Swaps in a minibinder against an EF-hand domain-containing protein

The target is an EF-hand domain-containing protein from Actinomycetes.

Target sequence: MTPTATPVLTHKLRHMFALLDTDRDGYLTAADLPAAADRMAAVLPAGQEKAERLRAALGRIWEAHLRHMDGDGTGRLGRAAYERGVRTAVATAPAAFLTAVHEAAAAWLALCDADGDGRIVLDEYLRMGEALGGIAREDMEDAFGRLDRSGDGGLDPVDVHAAVIEFFTSDDPEAAGNWLYGPL

Starting binder: MTMEEFVRDNQKFLARLRRYLRDYREARYAGRPGSAAALRYRRKFDELMEAVRKRAEKNEREFREAEEAAQ

In silico complex, binder last:
Amino acid sequence: MTPTATPVLTHKLRHMFALLDTDRDGYLTAADLPAAADRMAAVLPAGQEKAERLRAALGRIWEAHLRHMDGDGTGRLGRAAYERGVRTAVATAPAAFLTAVHEAAAAWLALCDADGDGRIVLDEYLRMGEALGGIAREDMEDAFGRLDRSGDGGLDPVDVHAAVIEFFTSDDPEAAGNWLYGPL
Amino acid sequence: MTMEEFVRDNQKFLARLRRYLRDYREARYAGRPGSAAALRYRRKFDELMEAVRKRAEKNEREFREAEEAAQ
């Protein structure tokens, strides 16, 4: 029997929390998800409509899900409560949470798809990682390579959406979606 | 439906979703963007996500019923 270790999903949620908590105060508030959207929109050539769509989608994740995980009612969501809350949402009623993250991913893909072909090129992916949390280019290049199933230098939107779902739901250490936002 | 049944039913849904995505990712995707094969896979994924969305709506009703049964 393997000794108890932090499950892969918990590691991924810690990673996501750290990316969103840019001021490093240990809490997420109503402003953090829209701010992450604004950072990503700022590094991509996007019109106001697409930027607002992403901002709204991330804001809805806070309003519909995250703010309710604050058991203390403080208006701030700590790391442990975030990790427990997301794991509980996925374990008990995953469809609502997954709909919300899928819509955020769709909004992000719309920002990236400047030429309308539905694909994400490496440069766009690198910009996202830098804007989201300063993830090293080498780490994002490795993640891109793991996600680019065809090896043709672009990510298929379906592979991105599948990776998002896998990121938030899988405890399998071999899942490709584990790498979506860089190494853990 | 009880709360325990609600949770169990949603765990079965999650297991089916994971299996579907695994099978989908293992399917060969040989075409370029815009090809018939690429469009077919996109449509199948869109159908899956619509099913997830409909499940979320159904879950709201089912959760309320399970809460009432527990009182």

Every structure and every verdict on binding here comes from prediction, not measurement.

1. The binder swaps p.Arg42Val and p.Val52Phe sharply decrease predicted affinity. In helix 2, Arg42 originally rests against target Val158, and Val52 against target Ala95. The mutant cannot be placed reliably, so crowding by the larger phenylalanine is only a guess. The starting binder remains the working design.

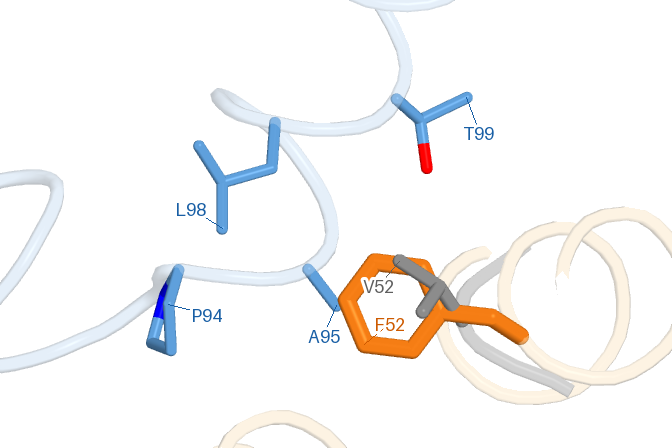
The p.Val52Phe swap, with the old side chain gray, the new one orange, and target Pro94, Ala95, Leu98 and Thr99 blue. The close-ups each come from a single predicted structure, whose polar contacts are dashed; the discussion ignores those that don't recur across predictions.

2. With p.Phe45Leu and p.Arg53Ile, predicted affinity decreases greatly. Helix 2 gives up an aromatic ring lying against target His102, Val158, His161 and Ile165, along with Arg53's salt bridge to target Glu103. No dependable pose emerges, and either loss could be responsible.

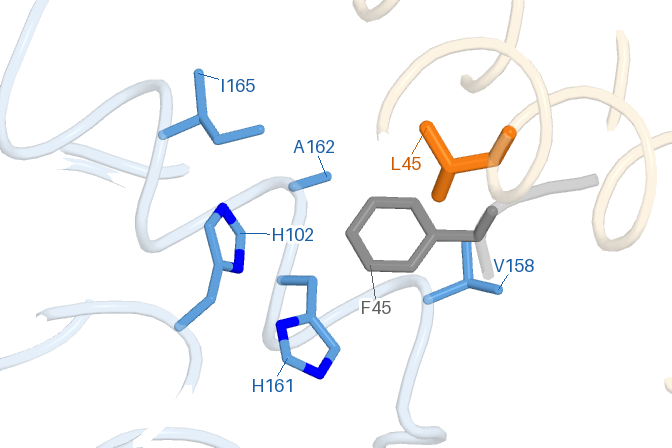
The p.Phe45Leu swap beside target His102, Val158, His161, Ala162 and Ile165.

3. Pairing p.Asp46Glu with p.Val52Met increases predicted affinity. Both lie in helix 2, where position 46 has no lasting target contact in either form. Val52 meets only target Ala95, whereas Met52 also reaches target Leu98 and His102, suggesting that a long, flexible, nonpolar chain suits this patch, though neither swap is tested alone. Binder Arg28 also gains a salt bridge to target Asp159. This mutant becomes the working design.

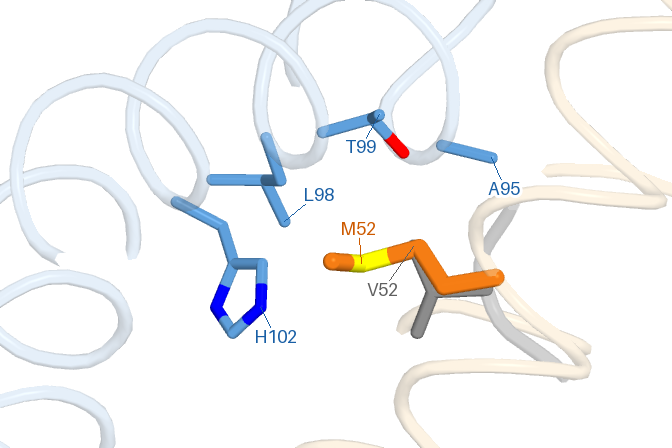
The p.Val52Met swap with target Ala95, Leu98, Thr99 and His102.

4. The mutant carrying p.Phe13Tyr and p.Leu14Phe shows a large decrease in predicted affinity. In the working design's helix 1, Phe13 touches target Ala95, and Leu14 sits against target Pro94 and Thr169. An added hydroxyl or a bulkier ring may fit poorly here, but there is no trustworthy pose to check.

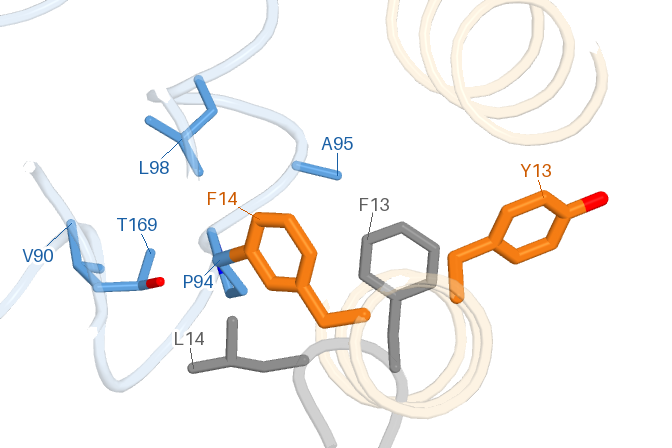
The p.Phe13Tyr and p.Leu14Phe swaps near target Val90, Pro94, Ala95, Leu98 and Thr169.

5. After p.Met3Pro and p.Arg18Gln, both in helix 1, predicted affinity decreases. Gln18 keeps the hydrogen bond that arginine makes to the backbone of target Thr169, and position 3 has no stable contact before or after. The contacts leave the result unexplained, although the lost charge or proline's backbone constraint could matter.

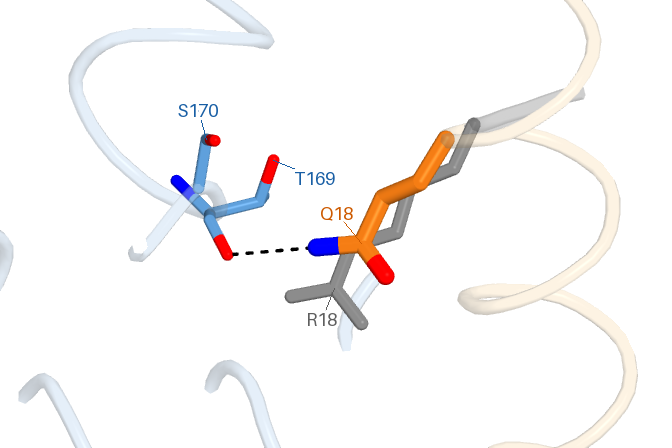
The p.Arg18Gln swap next to target Thr169 and Ser170.

6. Introducing p.Tyr29Phe and p.Asn59Trp greatly increases predicted affinity. In helix 2, Asn59 only grazes the target, while Trp59 lies against target His65, Ala93 and Ala96, plausibly burying more surface under its broad ring. In the binder's loop, position 29 loses its contact with target Arg149. Binder Asn10 gains a hydrogen bond to the backbone of target Ala95, and binder Glu68 gains one to target His68. Meanwhile, binder Phe13 and Met49 release target Ala95 and Ile165, respectively, and binder Arg25 nears the similarly charged target Arg149. Both swaps enter the working design, their separate contributions unknown.

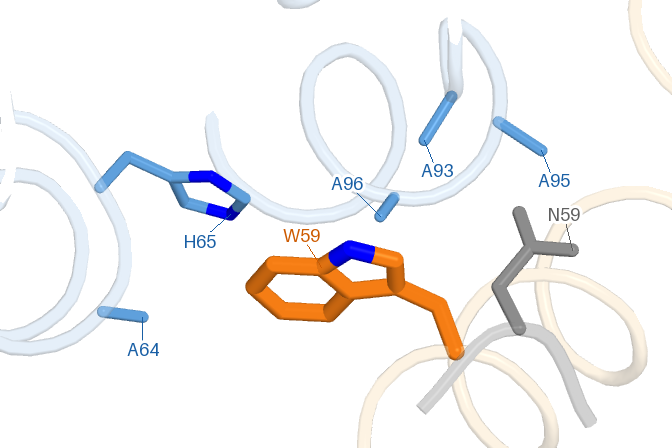
The p.Asn59Trp swap among target Ala64, His65, Ala93, Ala95 and Ala96.

7. For p.Phe45Trp with p.Glu68Gln, the decrease in predicted affinity is large. The binder adopts a different pose, with helix 2 position 45 trading target Val158 and His161 for target Ala106, Leu109 and Pro157. Gln68 lacks glutamate's hydrogen bond to target His68. Tryptophan may be too big for the original site, though the lost bond could also contribute.

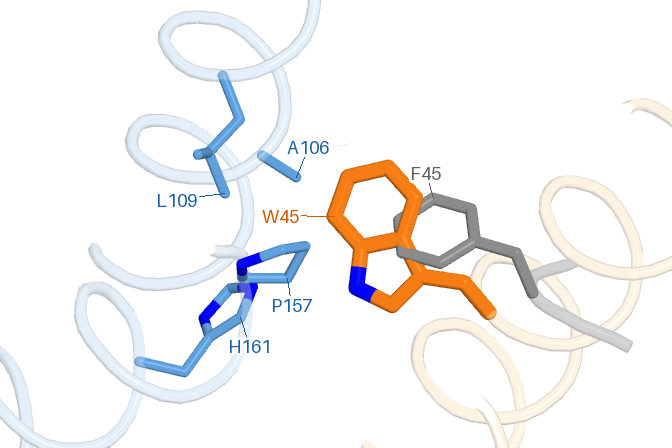
The p.Phe45Trp swap with target Ala106, Leu109, Pro157 and His161, the old binder overlaid on the mutant's pose.

8. Together, p.Gly34Asn and p.Phe63Leu decrease predicted affinity. Neither loop position 34 nor helix 2 position 63 holds a target contact in either design, yet binder Glu68 loses its packing and hydrogen bond with target His68. An indirect effect on the binder's shape is possible.

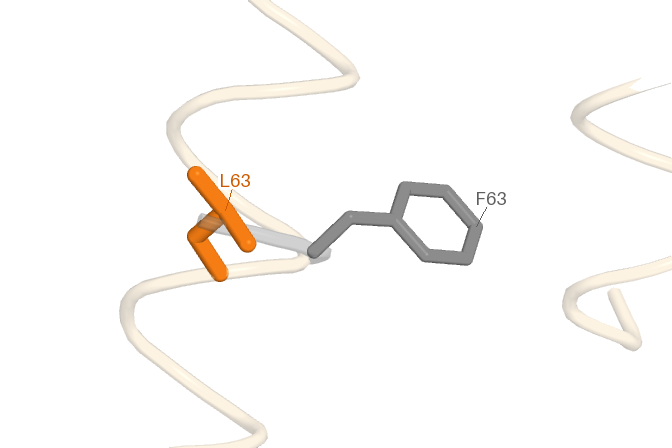
The p.Phe63Leu swap, with no target residue near enough to draw.

9. When p.Arg18Gln accompanies p.Trp59Gln, predicted affinity decreases steeply. Gln18 again preserves the bond to target Thr169, but Gln59 retains only target Ala93, leaving His65 and Ala96. Despite some new packing elsewhere, binder Asn10 and Glu68 lose their hydrogen bonds. The milder decrease in mutant 5, which shares p.Arg18Gln, hints that the tryptophan ring matters, without isolating it.

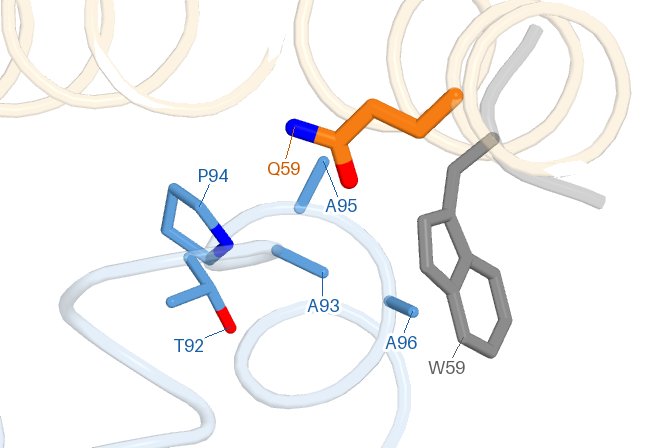
The p.Trp59Gln swap along target Thr92 to Ala96, the old binder overlaid on the mutant's pose.

10. Combining p.Arg42Tyr and p.Arg53Gln in helix 2 strongly decreases predicted affinity. Arg42 merely brushes target Pro157 and Val158, whereas Tyr42 presses against target His102 and His161 and hydrogen-bonds to the latter. Position 53 stays marginal. The pose shifts and helix 1 rearranges its contacts, with binder Asn10's hydrogen bond moving from target Ala95 to Ala91, where binder Gln11 loses its own. That disturbance may outweigh the local gain.

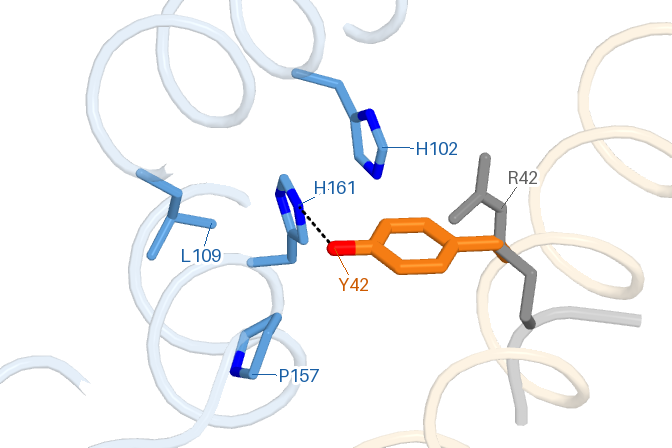
The p.Arg42Tyr swap with target His102, Leu109, Pro157 and His161, the old binder overlaid on the mutant's pose.

11. The swaps p.Arg25Lys and p.Ala30Leu bring a large decrease in predicted affinity. Arg25, in helix 1, forms a salt bridge with target Glu166 near target Arg149, while the binder's loop residue Ala30 has no regular partner. Lysine keeps the charge, yet the mutant finds no convincing placement, leaving the cause unresolved.

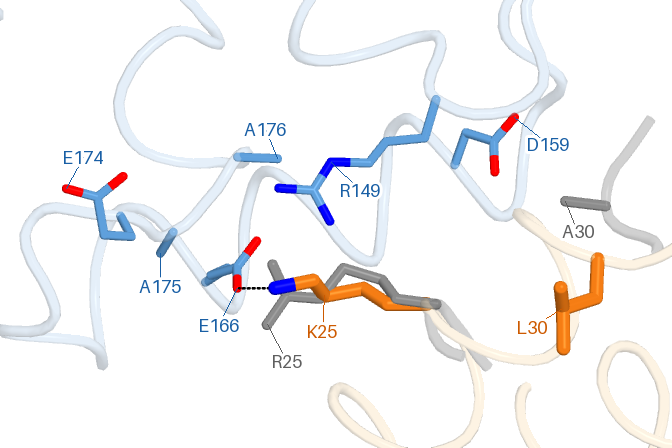
The p.Arg25Lys and p.Ala30Leu swaps with target residues including Arg149, Asp159 and Glu166.

12. With p.Arg25Tyr and p.Phe45Leu, predicted affinity decreases sharply. Tyr25 leans on target Ala162, removing the like-charge pairing but also the salt bridge to target Glu166. Leu45 keeps target Val158 but loses His161, and binder Asn10 and Glu68 lose their hydrogen bonds as other contacts form. Both Leu45 mutants fare poorly, which suggests a preference for phenylalanine, though each carries another swap.

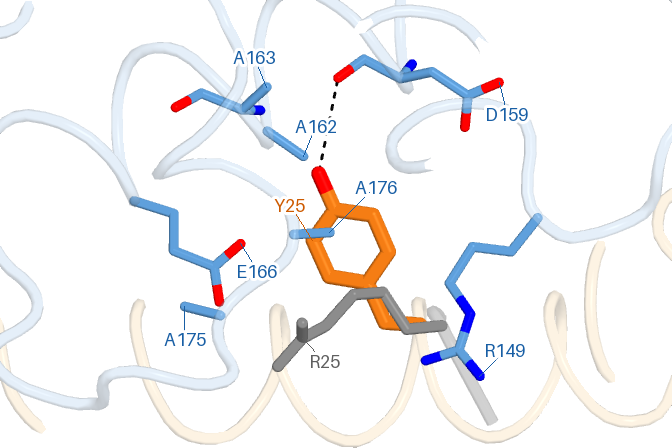
The p.Arg25Tyr swap with target residues including Arg149, Ala162 and Glu166.

13. A mutant with p.Leu21Lys and p.Gly31Gln has greatly decreased predicted affinity. In helix 1, Leu21 nestles against target Ala162 and Ile165, while Gly31, in the binder's loop, makes no persistent contact. A charge on that nonpolar patch is probably costly, but the mutant's pose is too uncertain to confirm it.

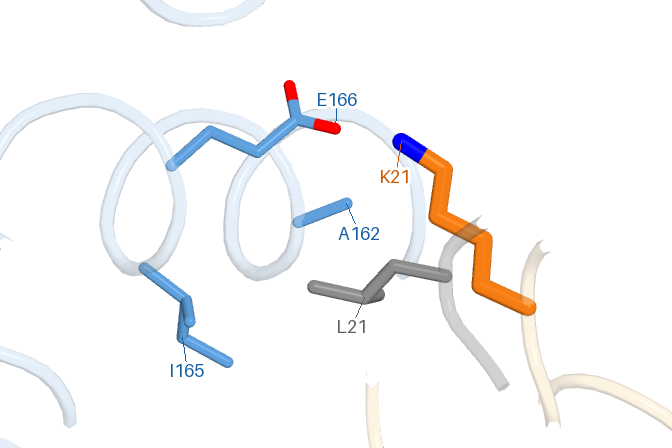
The p.Leu21Lys swap, superimposed on the working design's pose, with target Ala162, Ile165 and Glu166.

14. Following p.Phe6Ser and p.Ala56Leu, predicted affinity decreases by a wide margin. Phe6, in helix 1, only skims target Thr92 and Ala93, whereas Ala56, in helix 2, fits against target Ala96 and Thr99. Leucine may lack room there, or serine may weaken the binder's fold; no reliable pose distinguishes these possibilities.

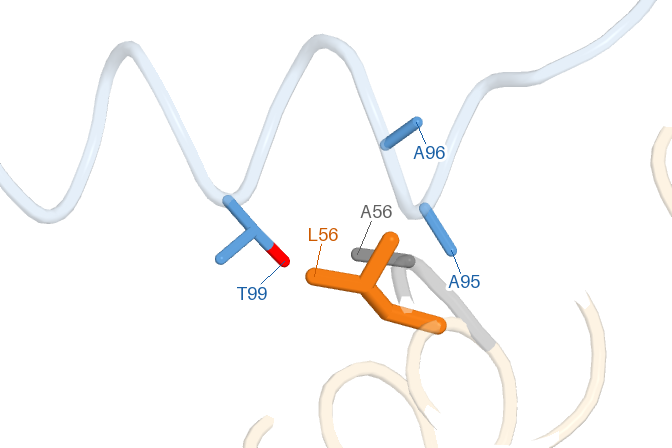
The p.Ala56Leu swap beside target Ala95, Ala96 and Thr99.

15. Making p.Tyr24Gln and p.Arg64Glu decreases predicted affinity severely. Tyr24, in helix 1, both covers target Val158 and hydrogen-bonds to target Asp159, while Arg64, in helix 2, has no consistent contact. Glutamine may be unable to fill tyrosine's double role, although the mutant's placement is uncertain and the charge reversal could also matter.

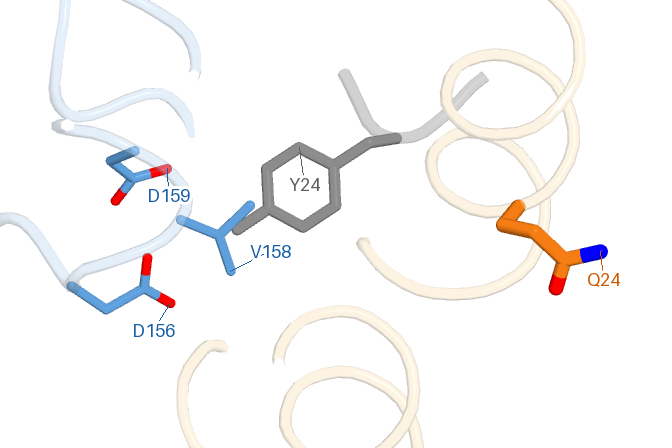
The p.Tyr24Gln swap, superimposed on the working design's pose, with target Asp156, Val158 and Asp159.

The best design is mutant 6, carrying p.Tyr29Phe, p.Asp46Glu, p.Val52Met and p.Asn59Trp. Its interface is modelled with confidence, and its predicted affinity is far above that of the start.

Final binder: MTMEEFVRDNQKFLARLRRYLRDYREARFAGRPGSAAALRYRRKFEELMEAMRKRAEKWEREFREAEEAAQ

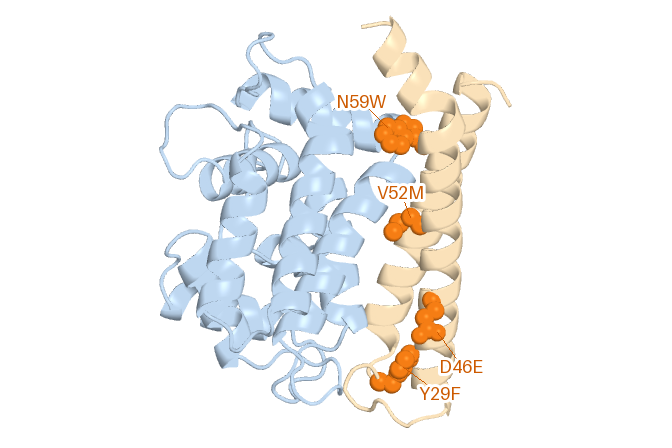
The whole final complex, with the target pale blue, the binder pale orange and side chains that differ from the start as orange spheres.

The predictions favor a binder whose two helices cover the target's nonpolar patches with closely sized side chains. On helix 2, that means flexible Met52 against target Ala95, Leu98 and His102, broad Trp59 against target His65, Ala93 and Ala96, small Ala56 between them, and Phe45 against target Val158 and His161. On helix 1, it means leucines at positions 14 and 21, facing target Pro94 and Ile165, respectively.

Polar contacts complete the modelled interface. Binder Asn10, Gln11 and Arg18 bond to the target's backbone, while binder Tyr24, Arg25 and Glu68 pair with target Asp159, Glu166 and His68, respectively.

Because the swaps come in pairs, each positional preference is an inference. With that limit, the predictions argue against rings at binder positions 14, 42 and 52, extra bulk at 56, charge at 21, resizing Phe45, and replacing Tyr24, Arg25 or Trp59. They favor added contact that leaves the existing pose intact.